# Designing an antibody Fv against a SpoVG family protein

Target, a SpoVG family protein from Clostridium tyrobutyricum: MEISNIRIVKRQPVGDRPSKLLAFASVIIDGGIAIHDIRIIRGDKELFLAFPIRVRKNGTRADIVHPINTETRNLLTKAIIDKFREETNEEIASSSGVTSE

Starting Fv, its heavy (H:) and light (L:) chains each numbered sequentially: VH: QVQLQESGPGLVKPSETLSLTCAVSGYSISDFPLVGWIRQPPGKGLEWIGSINNKRETYYNPSLKSRVTISVDTSKNQFSLKLSSVTAADTAVYYCAGRSKEEGVFSNWGQGTLVTVSS VL: QSVLTQPPSVSAAPGQKVTISCSGSSSNIGRYLVSWYQQLPGTAPKLLIYDNSIRASGIPDRFSGSKSGTSATLGITGLQTGDEADYYCGTSDDSIPLVFGGGTKLEIK

In silico complex, binder last:
């Protein structure tokens, strides 16, 4: 699986939203499928991705697109988080024991 | 701090209507995207009864749908459950709950109230 | 029976670890996000995990959640006697917005 054209949109925390959301990512898969609105989330000890979901008014929360195996999840996570770290040039929680932002 | 508290009769006769109210304090009910009711028969698991969103659209468990009514009174910061034509199978602890924007699931629960259906 | 299958009970010694499984189908766990709840004896359910793997506020990091295919797993490490409780998975299904597993009783021996 080829991951390309990674774009990061960094965000500042907002008062009515969790401060855990750091950025949004977009990628192109195999040169042919674009995925938007992948969220980069600060966990307690590491950054992780939350993939696009649809929230309906009845309270359901469904995946729109997500990795279905560990290999694919790890490839996407590494590619996107490496790009995020490169653009922020910051200490990342997983490498330094977590820094709150 | 957000608190939810169930109230209503603890004993209901068969074939009558079970009626409960959930009072919300420390938070406006309008700010929950969804509120609802879950029940638990003694010694058994959890069962979702139904929910109502902040546009007053209702969603009910298909197994209960014909007997359930959920409504909101925003002026009292309360929501309610009516379950008609009850039988002994409706004996349970009844919980009210609210879905926060942050967690996206029922993160705020009342303490629960036991309702017994008996003659 | 619930459409989400959990083992009726699990047990372990203090300090050890356990996993609690929740097996569903493509119409529920395979499509929708999973949450986990702890119910201590005589109390209301308490949210532990939402969105498959995110801990609720105030939940220690020895609780973890994951999802693979049509199954979800709650992991608990460093078991304490206060962890003795019933544990429920919850998710949406195509036919019903919220369904819970049958529950798993965790015994600390």
């Amino acid at each position: 699986m080829e991951i390309s054209n990674i774009r990061i949109v960094k965000r500042q925390p907002v008062g009515d939203r969790p401060s855990k959301l750091l950025a949004f990512a977009s990628v192109i898969i195999d040169g042919g499928i674009a995925i938007h609105d992948i969220r980069i989330i600060r966990g307690d000890k590491e950054l992780f991705l939350a993939f696009p979901i649809r929230v309906r008014k009845n309270g359901t929360r469904a995946d729109i697109v997500h990795p279905i195996n560990t290999e694919t999840r790890n490839l996407l996570t590494k590619a996107i988080i490496d790009k995020f770290r490169e653009e922020t040039n910051e200490e990342i929680a997983s490498s330094s024991g977590v820094t709150s932002e | 701090q957000v608190q939810l508290q169930e109230s209503g009769p603890g004993l209901v006769k068969p074939s009558e209507t079970l009626s409960l109210t959930c009072a919300v304090s420390g938070y406006s009910i309008s700010d929950f995207p969804l509120v609802g009711w879950i029940r638990q028969p003694p010694g058994k698991g959890l069962e979702w009864i139904g929910s109502i969103n902040n546009k007053r659209e209702t969603y009910y468990n298909p197994s209960l749908k014909s007997r359930v009514t959920i409504s909101v009174d925003t002026s009292k910061n309360q929501f309610s459950l009516k379950l008609s034509s009850v039988t002994a199978a409706d004996t349970a602890v009844y919980y009210c709950a609210g879905r926060s924007k942050e967690e996206g699931v029922f993160s705020n629960w009342g303490q629960g109230t036991l309702v017994t259906v008996s003659s | 029976q619930s459409v989400l299958t959990q083992p009726p009970s699990v047990s372990a010694a203090p300090g050890q670890k356990v996993t609690i499984s929740c097996s569903g189908s493509s119409s529920n766990i395979g499509r929708y996000l999973v949450s986990w709840y702890q119910q201590l004896p005589g109390t209301a359910p308490k949210l532990l995990i939402y969105d498959n793997s995110i801990r609720a506020s105030g939940i220690p990091d020895r609780f973890s959640g994951s999802k693979s295919g049509t199954s979800a797993t709650l992991g608990i490490t460093g078991l304490q006697t206060g962890d003795e409780a019933d544990y429920y998975c919850g998710t949406s299904d195509d036919s019903i917005p919220l369904v819970f597993g049958g529950g798993t009783k965790l015994e600390i021996k």

All structures and binding effects here came from computation rather than measurement.

## The light-chain loops and their heavy-chain neighbours

Following H:G104Q and L:S92L, the target was predicted to be bound far worse than by the starting design. H:G104 in CDR-H3 had only grazed target G59 and R61, while L:S92 in CDR-L3 had rested against target T60. The mutant could not be placed reliably on the target. Both substitutions added bulk, so crowding was a plausible cause.

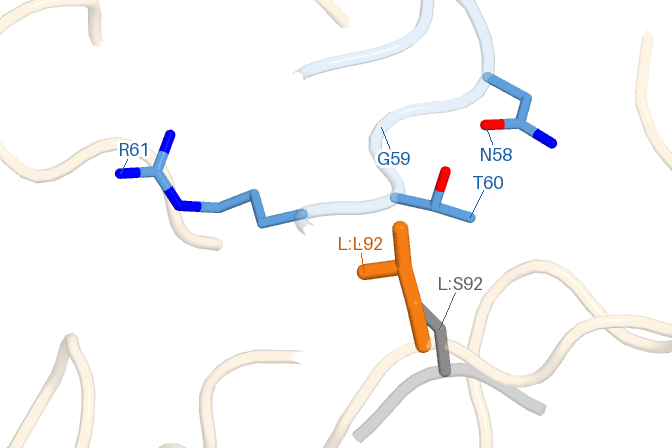
L:S92L beside target N58 to R61, overlaid on the starting pose, with the old side chain gray, the new one orange and target residues blue. Only one of the repeated predictions is pictured each time, with dashes for its possible hydrogen bonds; the text follows the consensus of the predictions, so the two can differ.

What H:N53Q and L:R55N produced was much weaker predicted binding. H:N53 in CDR-H2 had brushed target K57, and L:R55 in CDR-L2 had formed a salt bridge with target D44. A neutral asparagine could not keep that charge pair, but with no trustworthy pose, the cause of the decline remained open.

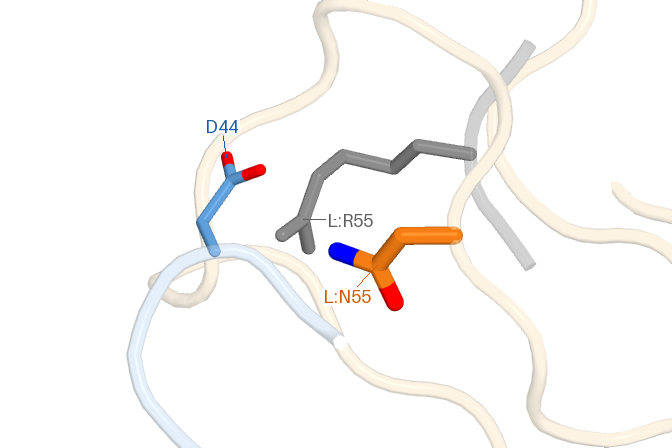
L:R55N beside target D44.

When the starting design took on L:R31A and L:L33D, the result was a large loss of modelled binding. These CDR-L1 residues had made backbone-to-backbone hydrogen bonds with target D63 and R61, respectively, and L:L33 had also packed against target I53 and R61. No dependable pose emerged. Backbone bonds can survive a change of side chain, so one suspect was the charged aspartate replacing leucine beside a hydrophobic isoleucine.

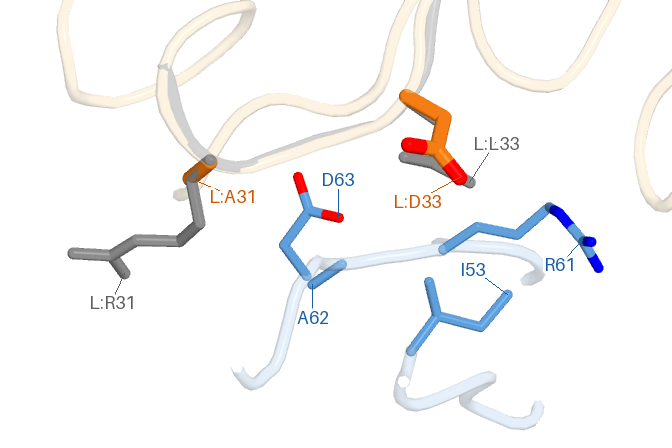
L:R31A and L:L33D with target I53, R61, A62 and D63, overlaid on the starting pose.

Following H:K55N and L:S92I, the target was expected to be held far less well. H:K55 in CDR-H2 had lain against target K57, positive beside positive. Removing that repulsion might have helped, yet the mutant had no convincing pose. For a second time, a larger hydrophobic residue at L:92, next to target T60, accompanied a steep decline, suggesting limited room there.

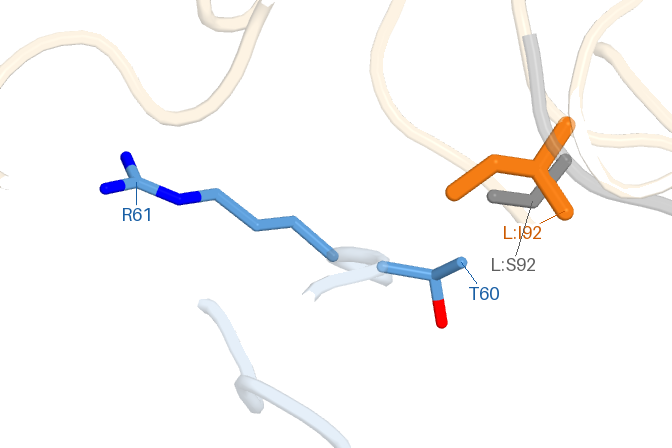
L:S92I beside target T60 and R61.

H:E102D with L:R31D produced weaker computed binding, leaving the starting design as the current lead. H:E102 in CDR-H3 had made no consistent contact, and L:R31 had bonded to target D63 through its backbone. An aspartate near that acidic target residue might have been repelled, although the mutant's placement was too uncertain to show it.

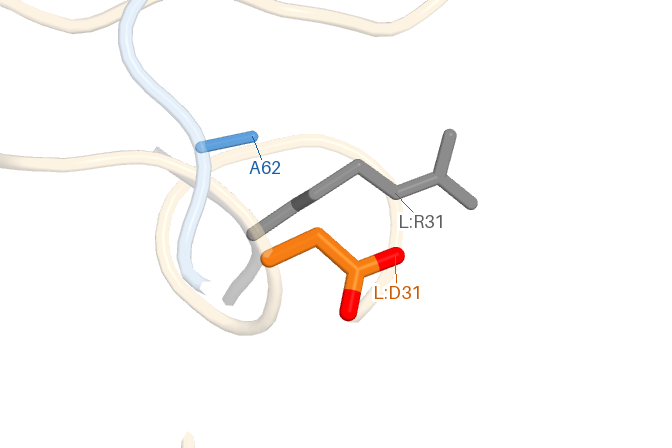
L:R31D beside target A62.

## Around target K57 and the neighbouring strand

With H:K55E and H:R99Q, the result was a predicted improvement in binding, and this mutant became the current lead. H:E55 still lay against target K57 but now formed a salt bridge with it. In CDR-H3, H:R99 had packed against target G59, which glutamine only skimmed. Turning repulsion into attraction was the simplest explanation, but both substitutions removed positive charge facing a basic surface, and neither was tested alone.

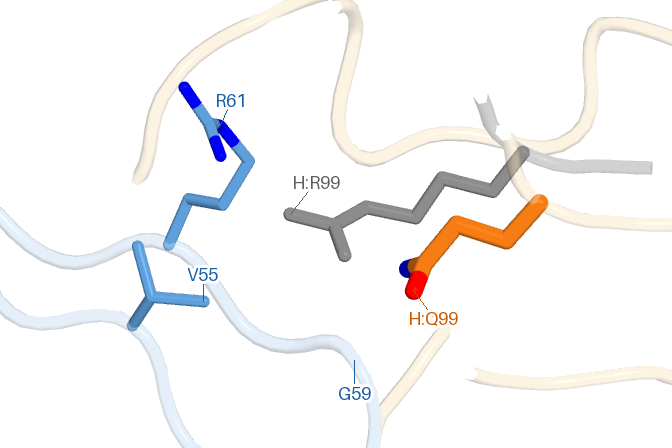
H:R99Q with target V55, G59 and R61.

Following H:N53Y and L:R31H, the target was predicted to be bound worse than by the new lead. There, H:N53 had hydrogen-bonded to the backbone of target K57, whereas tyrosine merely leaned on that residue. L:H31 kept the backbone bond to target D63 and added packing on target A62. Target K57 gained a salt bridge to H:E57 but lost its contacts with H:E55, and H:L34 parted from target N58. The bulky ring may have disturbed this cluster.

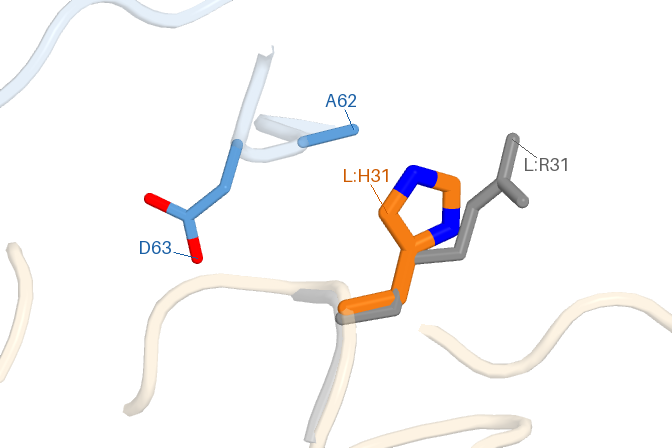
L:R31H beside target A62 and D63.

What H:E55D and L:Y32D produced was far weaker modelled binding. H:E55 had paired with target K57, and L:Y32 in CDR-L1 had covered target T60 and A62. The mutant gave no reliable pose. The first substitution only shortened an acid, while the second exchanged a broad aromatic surface for a small charged group, making it the likelier cause.

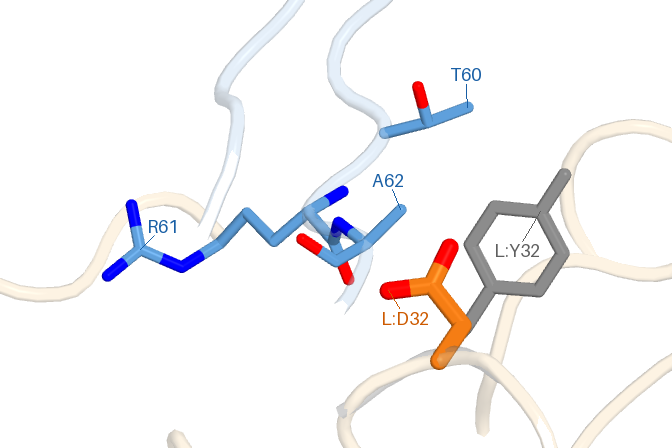
L:Y32D with target T60, R61 and A62, overlaid on the earlier design's pose.

When the current lead took on H:E55D and L:R55G, the result was a large gain in predicted binding, and both were carried forward alongside H:R99Q. H:D55 kept the salt bridge to target K57. L:G55 gave up the bridge to target D44 and only grazed target K20.

The pose also shifted. H:E102 gained a salt bridge to target R11, L:D51 gained one to target R39, and L:S53 settled against target F48, while L:R31 and L:K67 lost their bonds to target D63. Glycine's small size and flexibility may have permitted the move, though neither substitution was isolated. The presence of H:D55 here also strengthened the suspicion of L:Y32D in the previous mutant.

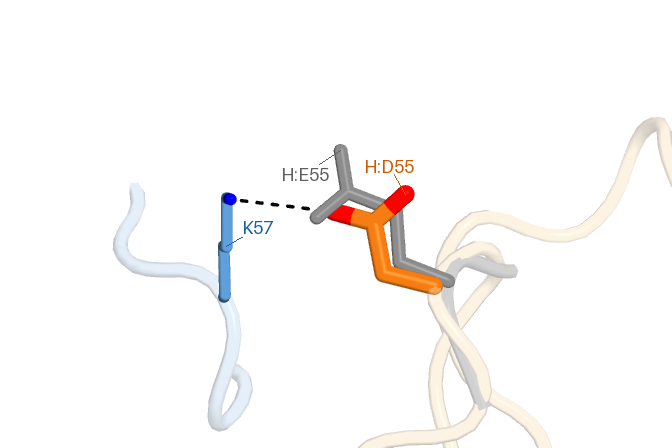
H:E55D beside target K57, with the earlier binder overlaid on the mutant's pose.

Following H:L34E and L:Y32R, the target was expected to be bound far worse than by this new lead. H:L34 in CDR-H1 had rested on target N58, and L:Y32 on target T60. No credible pose was found once both were charged. Mutants with either charge at L:32 had now fared badly, suggesting that the ring's packing mattered there.

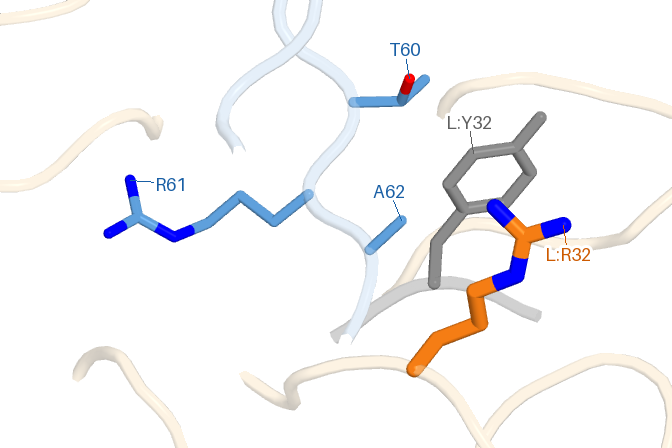
L:Y32R beside target T60, R61 and A62.

## CDR-L2 and the acidic heavy-chain residues

L:D51T with L:S57Q, both in CDR-L2, produced much weaker computed binding. L:D51 had bridged target R39 and R61, whereas threonine offered a hydrogen bond to R61 and packing against target I53. L:S57 had hydrogen-bonded to the backbone of target P18, but glutamine lay against target R17 instead. H:N53 also lost its bond to target K57. New packing, by H:V105 on target R61 and L:L33 on target A62, apparently could not replace these polar interactions.

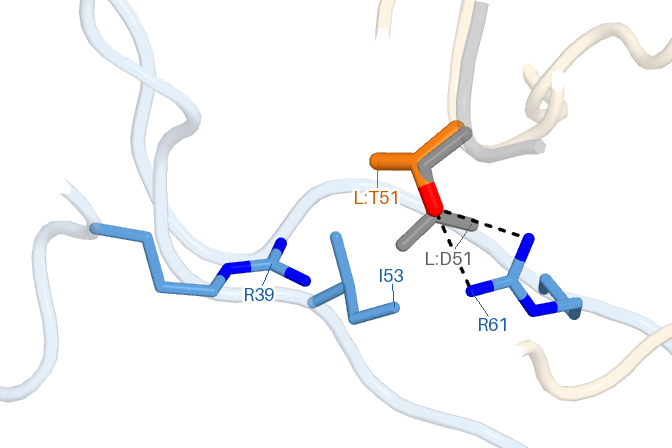
L:D51T with target R39, I53 and R61.

With H:D55E and H:E103M, the result was a large predicted loss of binding. H:E55 retained the salt bridge to target K57 and added packing, while H:103 in CDR-H3 scarcely reached target R61 before or after. These contacts did not explain the decline, although losing a negative charge near a basic surface might have contributed.

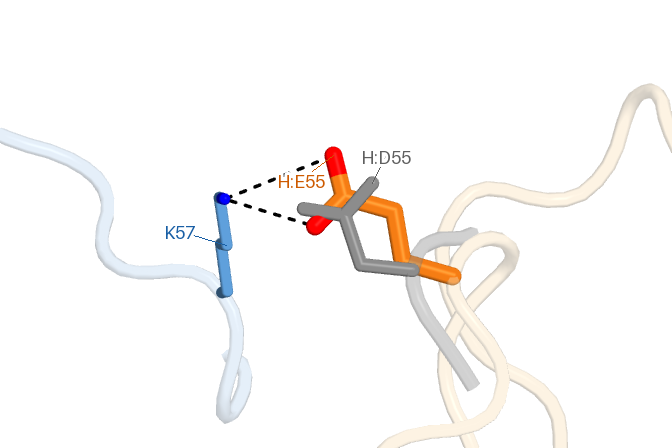
H:D55E beside target K57.

Following H:E103D and L:S57Y, the target was modelled as bound far less well than by the current lead. H:D103 preserved both the charge and the glancing contact with target R61. L:Y57 lost serine's bond to the backbone of target P18 and only brushed target R17 and P18. Both larger replacements at L:57 had now broken this bond, suggesting that it needed a short polar side chain.

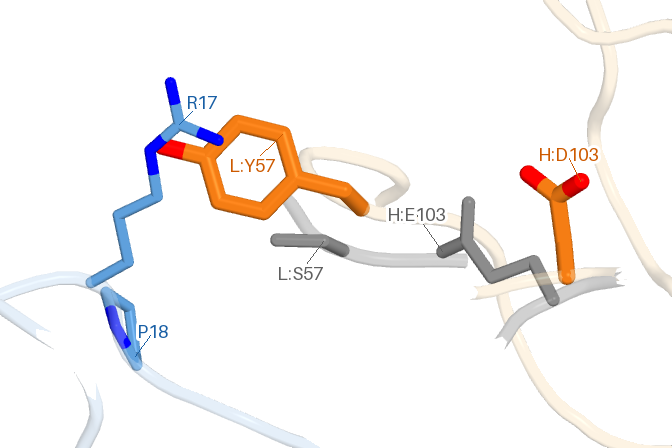
L:S57Y and H:E103D, with target R17 and P18.

## The heavy chain against target K57 and N58

What H:L34R and H:N53D produced was far weaker predicted binding. H:R34 exchanged leucine's packing on target N58 for a hydrogen bond to the backbone of target K57. H:D53 exchanged asparagine's bond to that backbone for a salt bridge with the same lysine. H:Y59 lost its packing on target K57, while L:L33 gained some on target A62. With H:D55 already available to pair with the lysine, another acid perhaps added too little to offset the lost packing.

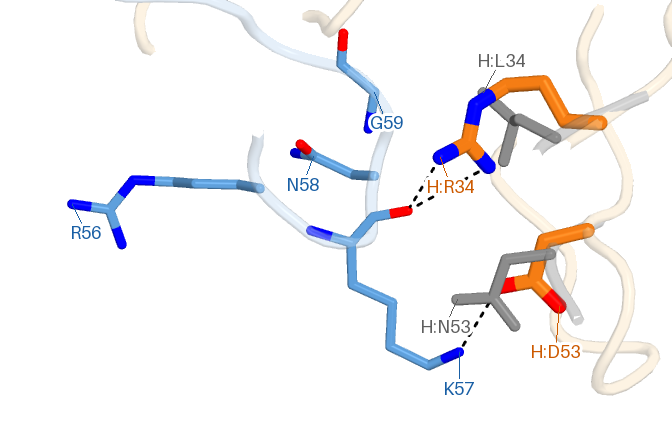
H:L34R and H:N53D with target R56, K57, N58 and G59.

When the current lead took on H:N53W and H:Y59T, the result was a large loss of computed binding. Tryptophan lay against target K57 without asparagine's hydrogen bond. H:Y59 in CDR-H2 had spanned target K57 and N58, but the shorter threonine reached only N58. As with tyrosine earlier, an aromatic ring at H:53 seemed a poor replacement for a well-placed amide, though either substitution could have been responsible.

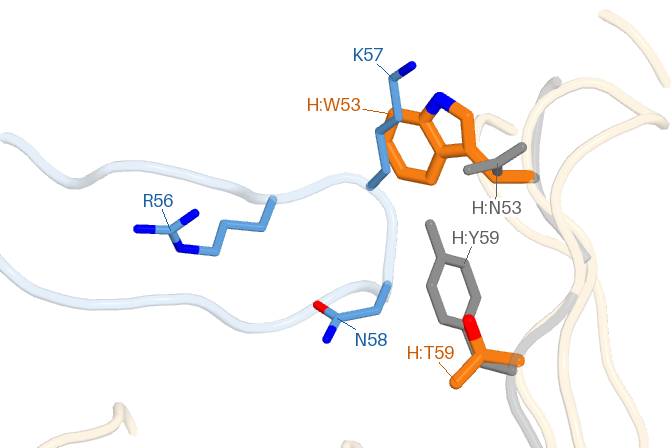
H:N53W and H:Y59T with target R56, K57 and N58.

## The interface as a whole

The best design carried H:K55D, H:R99Q and L:R55G. It was predicted to bind far better than the starting Fv, with moderate confidence in its modelled interface.

Final sequence: VH: QVQLQESGPGLVKPSETLSLTCAVSGYSISDFPLVGWIRQPPGKGLEWIGSINNDRETYYNPSLKSRVTISVDTSKNQFSLKLSSVTAADTAVYYCAGQSKEEGVFSNWGQGTLVTVSS VL: QSVLTQPPSVSAAPGQKVTISCSGSSSNIGRYLVSWYQQLPGTAPKLLIYDNSIGASGIPDRFSGSKSGTSATLGITGLQTGDEADYYCGTSDDSIPLVFGGGTKLEIK

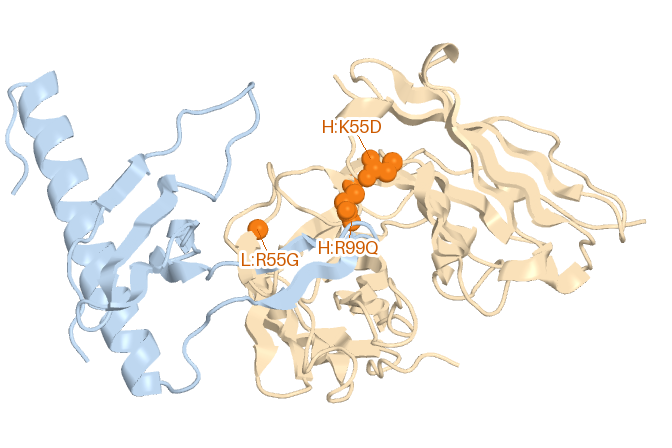
The final complex, with the target pale blue, the binder pale orange and side chains that differ from the start as orange spheres.

The predictions favored acids placed to meet this target's basic residues: H:D55 for K57, H:E102 for R11, L:D51 for R39 and R61, and framework L:D61 for K20 and R42. They also favored short polar side chains that bonded to the target backbone, H:N53 at K57 and L:S57 at P18. Glycine at L:55 accompanied the preferred pose, in which the backbones of L:A56, L:G58 and L:I59 bonded to the target loop carrying P18 and K20.

Between these anchors, the models preferred uncharged packing residues. H:L34, H:Y59 and L:P97 surrounded target N58, aromatic L:Y32 and small L:S92 met target T60, and hydrophobic L:L33 covered target I53 and R61. L:S53 rested on target F48, and L:I54 on target I41 and A50.

The predictions argued against charges at H:34, L:32 or L:33, extra bulk at H:53, L:57 or L:92, and removal of the acid at L:51. Because every mutant carried two substitutions, each single-position preference remained an inference. Overall, they favored matching the target's positive charges while preserving close packing and hydrogen bonds to its backbone.